# Shaping a minibinder against rubrerythrin

The starting design is a 73-residue minibinder that lays its second and third helices against a helical face of rubrerythrin from Geothermobacter hydrogeniphilus. All structures and outcomes here are computed by a model, and none is an experimental measurement.

Target sequence: MKTLTSEDIILQMVQMELQAMHFYQHAAGCLQDEDARFHFELLADEELEHARSFHALLPSPEAVSFEEMEQAPPQPCDEVDCAALAGFNQLQALEMALRLERKVEQDLRRRCETINDAQARAVLEKNIYSTEGHALLIAEDLERLRSSGTGS

Starting binder: MRIEEAIDDVIEKAEEKDLELAKEQLKLALKIYKKAKNPKSRKAYAEWVVKKAYERFLGLSEEEAEEIMEEFR

Backbone model:
């Protein structure tokens, strides 16, 4: 395939955010710390909102069911592989979350360099900034849990 | 704490180029403040996010940011 359509690119962003949502939902089970678990649950909701915002950019959003995409089984990718969570302790889950957020940010910034539509760029930018806040929060949890010696 | 007043203070003082980034970070603080089940952790994490916004967007030291946060307690 020589060129992805703009619809294909939008759907890729929706899928990336939905995979992040599924990661947070599953990874919350690796967390014994109640605050870190709450943050993962909150960030799962945030990723769902990100996915909805990208879905709304489709030419005919009604023609592509967001609910069906949301309910589809998660697909593994480099950044969000829920099967890799088997055997993770809570520090490993937080470290993976931080890598996920940084990778998502990098991917969205690359896409923003090639997208010219003003509305699409605005949605991308809001999601990039939200992702930076996610990384800030996860990094704080990780530092706190490493410092307390409770990361076992 | 008067977290919404602290948030408005950051937004008022931040440079124009940083406003949209600051708003997204501070929206996260509000969500934590409103949704966390543990009231102590809710306040602590939300306040920490606002304090980091003072440091990042207003260029304050950690000590200066903490002093300003006390004004909203």
């Amino acid at each position: 395939m020589k060129t992805l359509t703009s619809e294909d690119i939008i759907l890729q962003m929706v899928q990336m955010e939905l995979q992040a949502m599924h990661f947070y939902q599953h990874a919350a089970g690796c967390l014994q710390d109640e605050d870190a678990r709450f943050h993962f649950e909150l960030l799962a909701d945030e990723e769902l909102e990100h996915a909805r915002s990208f879905h709304a950019l489709l030419p005919s959003p009604e023609a592509v069911s967001f609910e069906e995409m949301e309910q589809a089984p998660p697909q593994p990718c480099d950044e969000v592989d829920c099967a890799a969570l088997a055997g993770f302790n809570q520090l490993q889950a937080l470290e993976m979350a931080l890598r996920l957020e940084r990778k998502v940010e990098q991917d969205l910034r690359r896409r923003c360099e090639t997208i010219n539509d003003a509305q699409a760029r605005a949605v991308l930018e809001k999601n990039i900034y939200s992702t930076e806040g996610h990384a800030l929060l996860i990094a704080e949890d990780l530092e706190r849990l490493r410092s307390s010696g409770t990361g076992s | 704490m008067r977290i919404e007043e602290a948030i408005d203070d950051v937004i008022e003082k931040a440079e124009e180029k940083d406003l949209e980034l600051a708003k997204e970070q501070l929206k996260l603080a509000l969500k934590i403040y409103k949704k966390a089940k543990n009231p102590k952790s809710r306040k602590a994490y939300a306040e920490w996010v606002v304090k980091k916004a003072y440091e990042r967007f207003l260029g304050l030291s950690e000590e200066e940011a903490e002093e300003i946060m006390e004004e909203f307690r």

The binder's helix 2 runs from target Y129, past G133 and L137, to F38, with binder K31 forming salt bridges to target E46 and E49. On helix 3, binder S41 hydrogen-bonds to target D35, and binder Y45 and W48 lie near target E140. Each design mutates the best binder so far, the incumbent, and is compared with it.

## 1. What does L21M do?

Result: L21M is predicted to strengthen binding greatly and becomes the incumbent.

Both side chains pack against target Y129 from helix 2, but flexible methionine may fit the aromatic ring better than branched leucine. Elsewhere, binder R42 gains a salt bridge to target D35, so the benefit may not be entirely local.

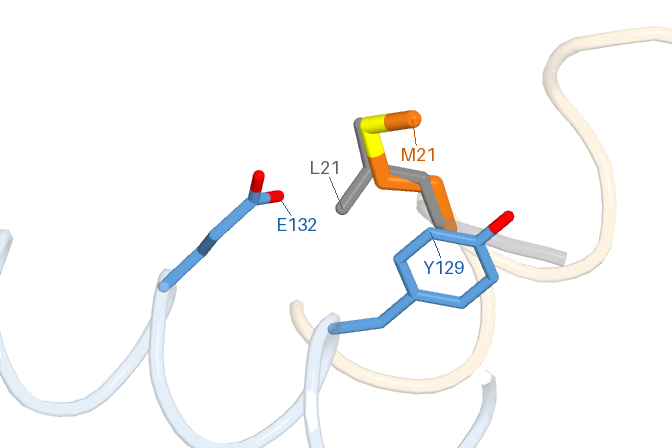
L21M beside target Y129 and E132, with the old side chain gray, the new one orange and target residues blue. These views use one predicted model apiece and draw its polar contacts as dashes; the text counts only contacts that most of the models share.

## 2. How does P39N fare?

Result: Predicted binding strengthens, and P39N joins the incumbent.

This loop proline has no stable contact with the target, and asparagine only grazes target D35. That hardly explains the gain, though removing proline's backbone constraint may help the loop settle.

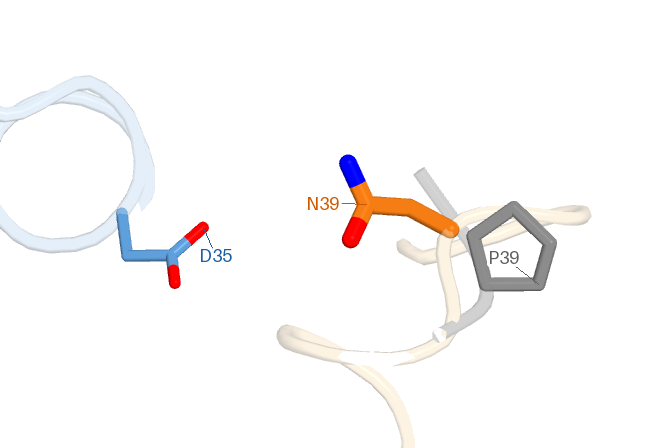
P39N near target D35.

## 3. What happens with Q25Y/Y45R?

Result: The pair is predicted to weaken binding sharply and is discarded.

On helix 2, Q25 only brushes target L136, whereas tyrosine packs against target G133 and L136 and hydrogen-bonds to E140. On helix 3, arginine trades Y45's hydrogen bonds to target D141 and R144 for a salt bridge to D141, bringing its positive charge near R144. This design cannot separate the two effects.

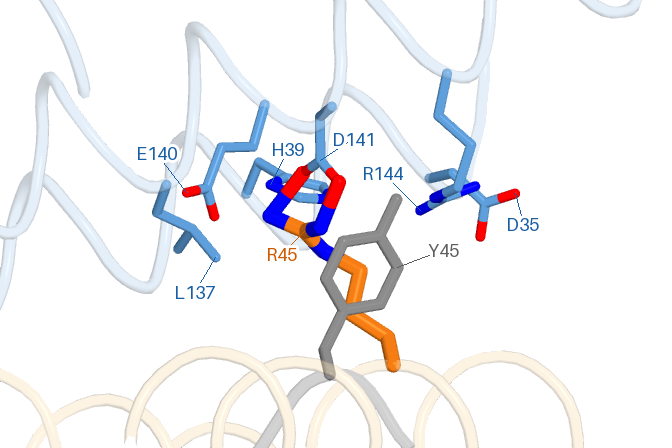
Y45R among target D35, H39, L137, E140, D141 and R144.

## 4. What about I32V?

Result: I32V is predicted to weaken binding greatly, so isoleucine stays.

From helix 2, I32 spans target L42 and L137. Valine, one carbon shorter, reaches only L42, probably leaving this hydrophobic patch underfilled.

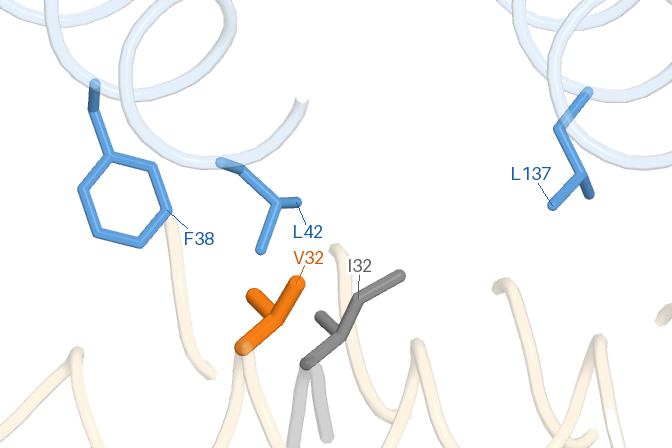
I32V with target F38, L42 and L137.

## 5. How does K31G/I32K compare?

Result: Predicted binding is far weaker, and the incumbent stands.

The model cannot place this binder reliably, so its new contacts are unknown. Glycine removes the side chain that pairs with target E46 and may loosen helix 2, while lysine puts a charge where I32 meets two target leucines. Either could be costly.

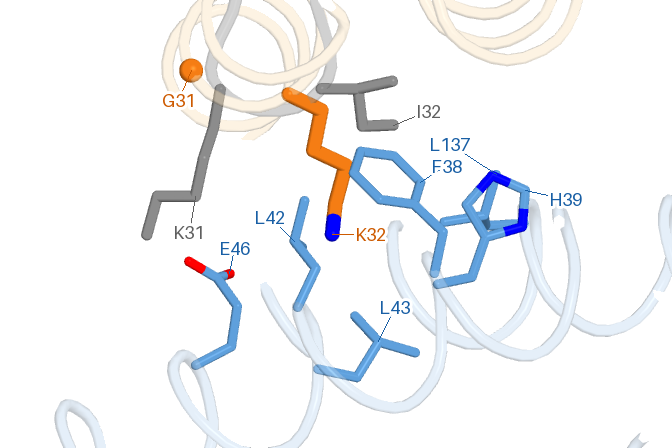
K31G/I32K laid onto the incumbent's pose, with target F38, H39, L42, L43, E46 and L137.

## 6. What does Q25Y do alone?

Result: By itself, Q25Y is predicted to weaken binding greatly and is dropped.

Tyrosine again covers target G133 and L136, and binder E24 gains a salt bridge to target K126. Those extra contacts do not explain the loss, but the ring may be too bulky for the space. This mutation could account for design 3 without any harm from Y45R.

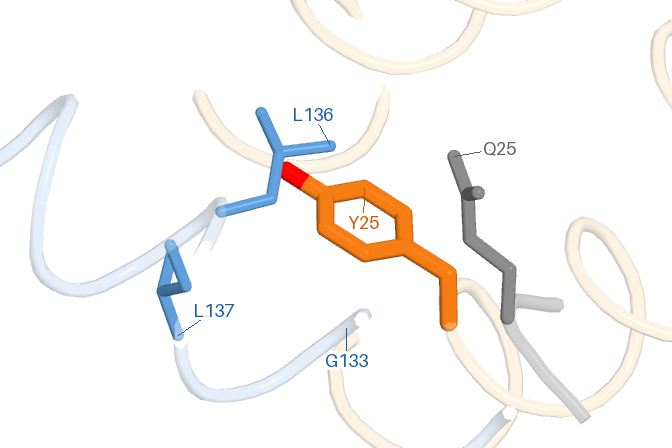
Q25Y beside target G133, L136 and L137.

## 7. What follows from R42A?

Result: A large drop in predicted binding rules out R42A.

On helix 3, binder R42 forms a salt bridge to target D35, hydrogen-bonds to the backbone of E34 and packs against F38. Alanine keeps only the F38 contact. The cost could reflect lost bulk, lost polar contacts or both.

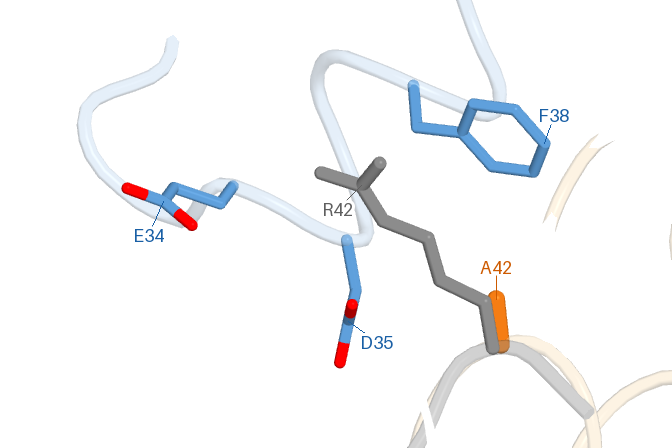
R42A with target E34, D35 and F38.

## 8. How does A36L turn out?

Result: The model predicts much weaker binding, so alanine remains.

A36, on helix 2, lightly touches target F38, yet the larger leucine finds no lasting contact. Binder E20 also leaves target Y129, and binder K35 loses a salt bridge to target D45. The added bulk may shift the helix.

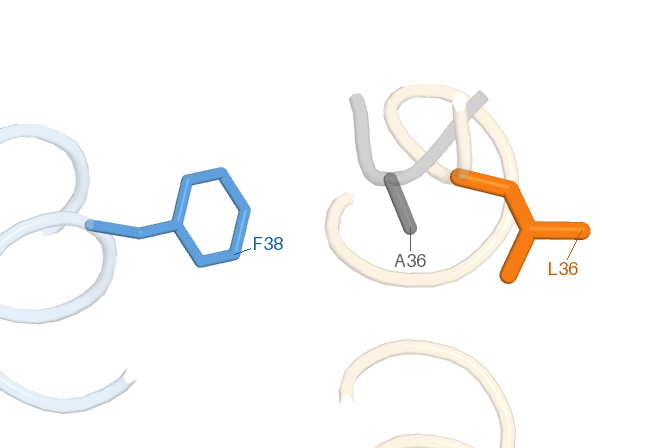
A36L near target F38.

## 9. What is the effect of K52L?

Result: Predicted binding is about the same, and K52L is not adopted.

K52 rests on target L136 from helix 3, while leucine only skims it. Binder Q25 gains hydrogen bonds to target E132 and the Y129 backbone, but the overall result suggests position 52 contributes little.

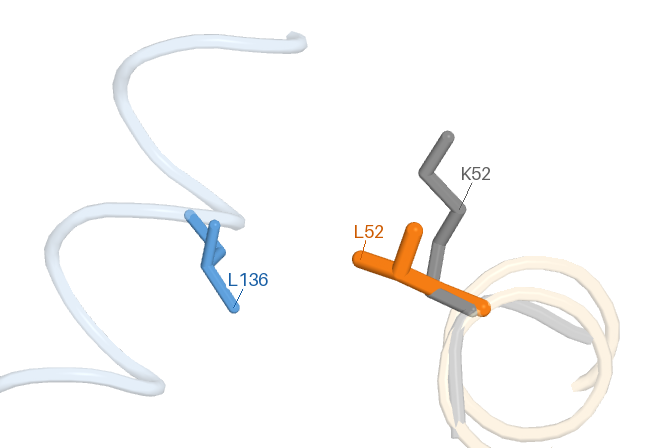
K52L beside target L136.

## 10. What happens with L28Q?

Result: L28Q is predicted to weaken binding severely and is set aside.

L28, on helix 2, packs against target G133, where the absence of a side chain allows a close approach. A polar amide may be hard to bury there, though the model gives no trustworthy pose to check this against.

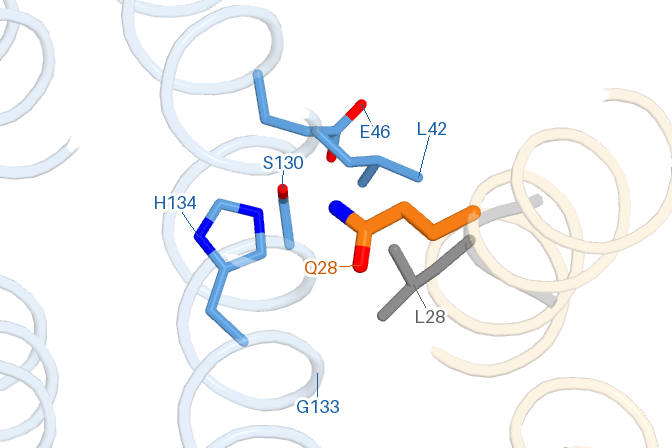
L28Q laid onto the incumbent's pose, with target L42, E46, S130, G133 and H134.

## 11. How does R42L/Y45R fare?

Result: Together, these mutations are predicted to strengthen binding, and both enter the incumbent.

Binder L42 gives up arginine's polar contacts but packs against target D35 and F38. Binder R45 takes over the salt bridge to D35 and packs against target H39 and R144, despite sharing the latter's charge. The two helix 3 positions appear to redistribute their jobs, which may be why R42 can go here when alanine could not replace it. Neither mutation is tested alone, so the credit belongs to the pair.

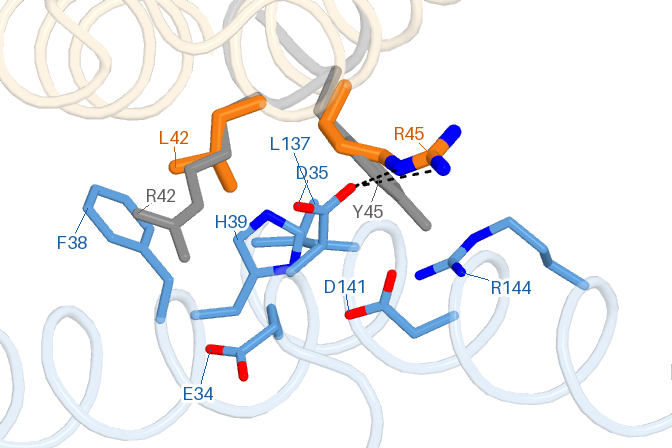
R42L/Y45R among target E34, D35, F38, H39, L137, D141 and R144.

## 12. What does L28G do?

Result: Binding is predicted to weaken greatly, so L28 stays.

In this incumbent, L28 packs against target L137. Glycine loses that contact and only grazes target E46, while binder R45 switches its salt bridge from target D35 to D141. Along with L28Q, this suggests the position needs hydrophobic bulk.

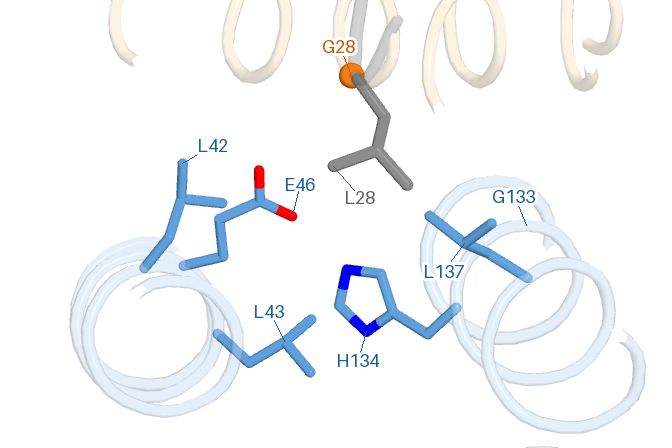
L28G with target L42, L43, E46, G133, H134 and L137.

## 13. How does K52N compare?

Result: K52N leaves predicted binding essentially unchanged and is not carried forward.

Lysine and asparagine both make only glancing contact with target L136. Charged, polar and hydrophobic residues all fare alike here, as expected of a peripheral position.

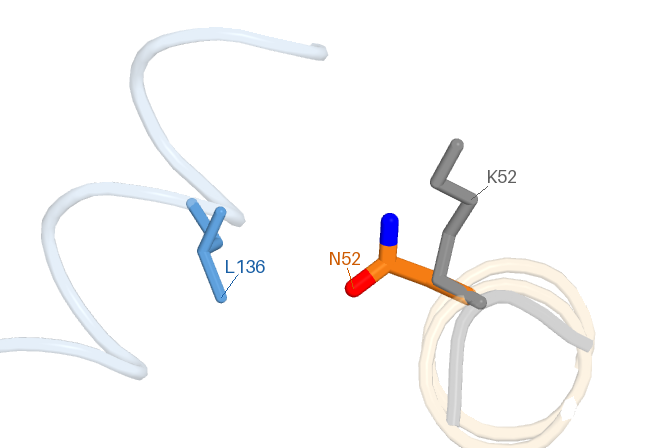
K52N beside target L136.

## 14. What about W48E?

Result: There is little change in predicted binding, and the incumbent keeps tryptophan.

W48 covers target L136 and E140 from helix 3. Glutamate loses that packing and sits near E140's like charge. A new salt bridge from binder K52 to target E140 may compensate, as may a contact between binder I32 and target H39.

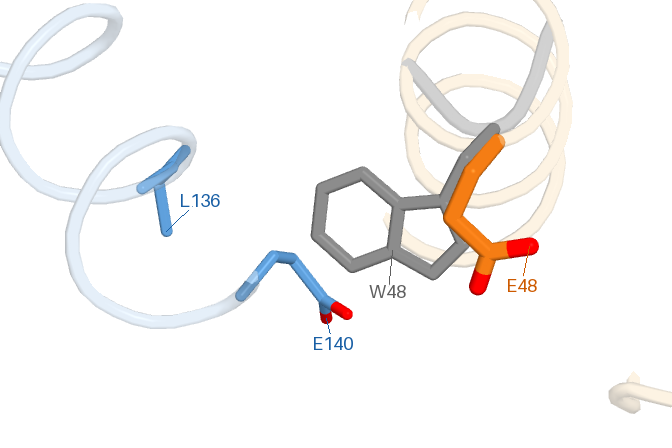
W48E with target L136 and E140.

## 15. What follows from K31Y?

Result: K31Y is predicted to weaken binding, so lysine stays.

K31 packs against target L42 and forms salt bridges to target E46 and E49. Tyrosine keeps the L42 contact, packs against E46 and hydrogen-bonds to target D45, but it cannot pair charges. This acidic patch seems to prefer a positive partner.

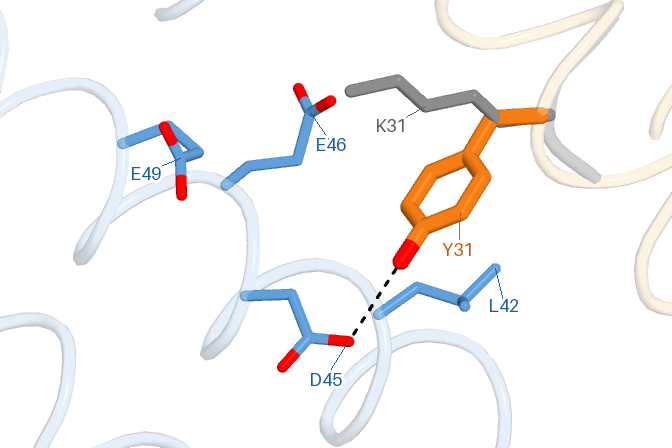
K31Y with target L42, D45, E46 and E49.

## 16. How does E24F/N39R turn out?

Result: Predicted binding weakens, and neither mutation is kept.

On helix 2, phenylalanine contacts target K126 and Y129 as glutamate does, without the charge to complement K126. In the loop, arginine adds a salt bridge to target D35 and a hydrogen bond to the E34 backbone. Meanwhile, binder Q25 loses its hydrogen bond to the target Y129 backbone. The loss cannot be assigned to either mutation.

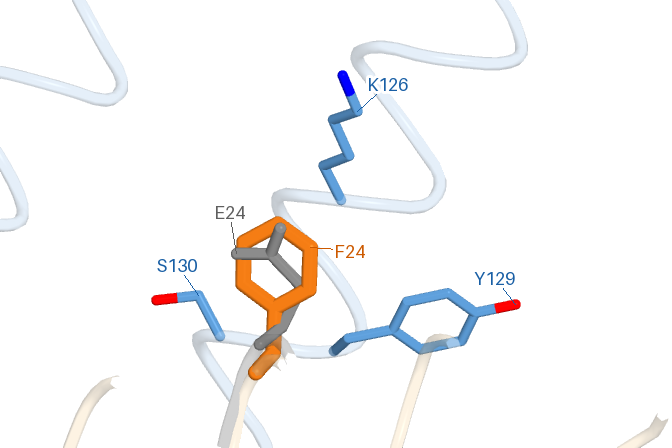
E24F beside target K126, Y129 and S130.

## 17. What is the effect of S41V?

Result: The model predicts far weaker binding, and serine is retained.

S41 hydrogen-bonds to target D35 from helix 3. Valine touches the same carboxylate without a hydroxyl to offer it, and binder R45 loses its salt bridge there too. A new hydrogen bond from binder N39 to D35 apparently cannot make up the difference.

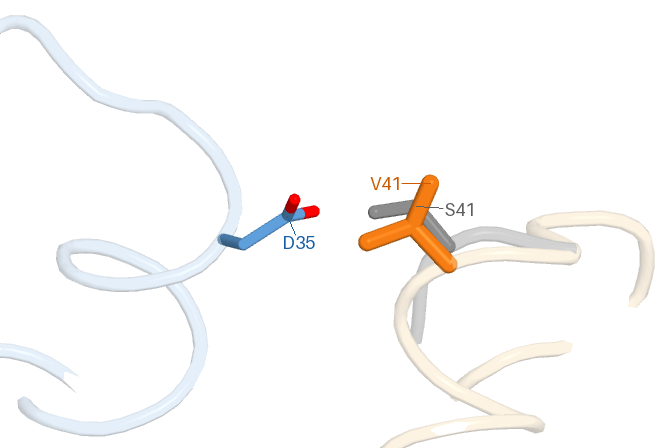
S41V beside target D35.

## 18. What happens with E24Q/Q25F?

Result: This pair is predicted to weaken binding greatly and is discarded.

Binder Q24 preserves the packing against target K126 and Y129. Binder F25 covers target G133 and L136 but loses the hydrogen bond to the Y129 backbone, and binder R45 parts from target D35. The resemblance to Q25Y points toward the ring, although E24Q may contribute.

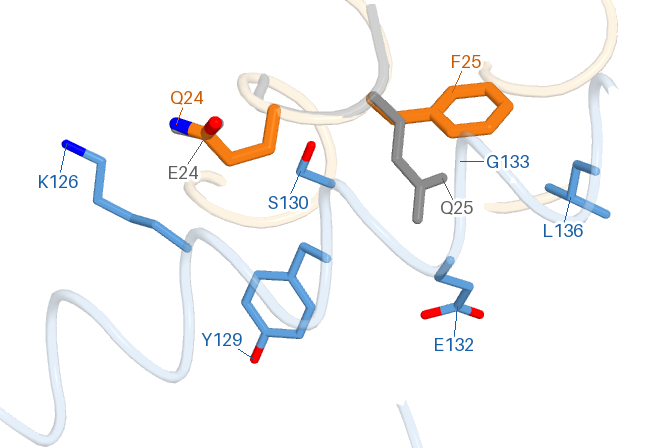
E24Q/Q25F among target K126, Y129, S130, E132, G133 and L136.

## 19. What does I32L do?

Result: Predicted binding holds about level, so the incumbent keeps isoleucine.

Leucine keeps the contact with target L42 and exchanges target L137 for F38 and H39. Set beside I32V, this suggests that filling the space matters more than touching L137 specifically.

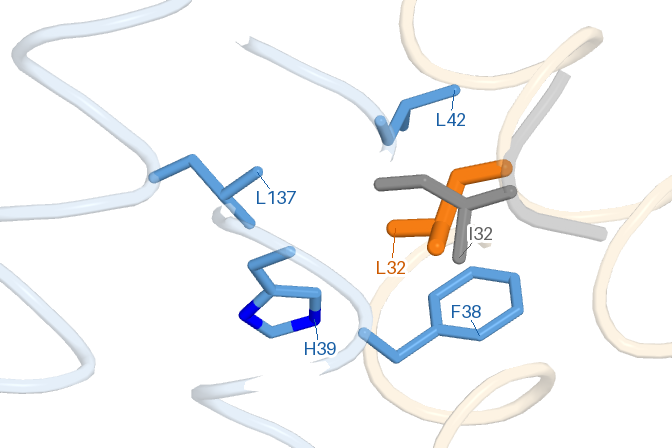
I32L with target F38, H39, L42 and L137.

## What this target wants from a binder

The best binder is design 11, carrying L21M/P39N/R42L/Y45R. It has a confidently modelled interface and is predicted to bind far more strongly than the starting design.

Final binder: MRIEEAIDDVIEKAEEKDLEMAKEQLKLALKIYKKAKNNKSLKARAEWVVKKAYERFLGLSEEEAEEIMEEFR

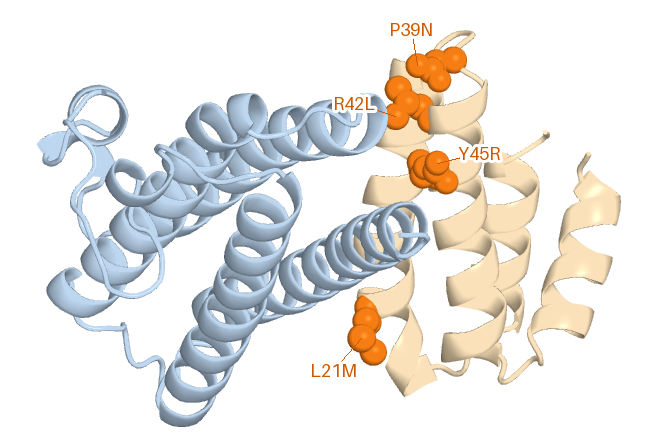
The final complex, with the target pale blue, the binder pale orange and side chains that differ from the start as orange spheres.

Along binder helix 2, the predictions favor methionine at 21 against target Y129, leucine at 28, and isoleucine or leucine at 32 over the hydrophobic patch around target L42 and L137. They also favor glutamine at 25 and lysine at 31, which faces target E46 and E49.

Around target D35, they favor binder S41 as a hydrogen-bond donor, the L42/R45 pair for packing and charge, and asparagine over proline at loop position 39. Binder positions 48 and 52 tolerate the substitutions tried.

The predictions argue against aromatic rings at binder positions 25 and 31, smaller or polar residues at 28 and 32, leucine at 36, valine at 41 and alanine at 42.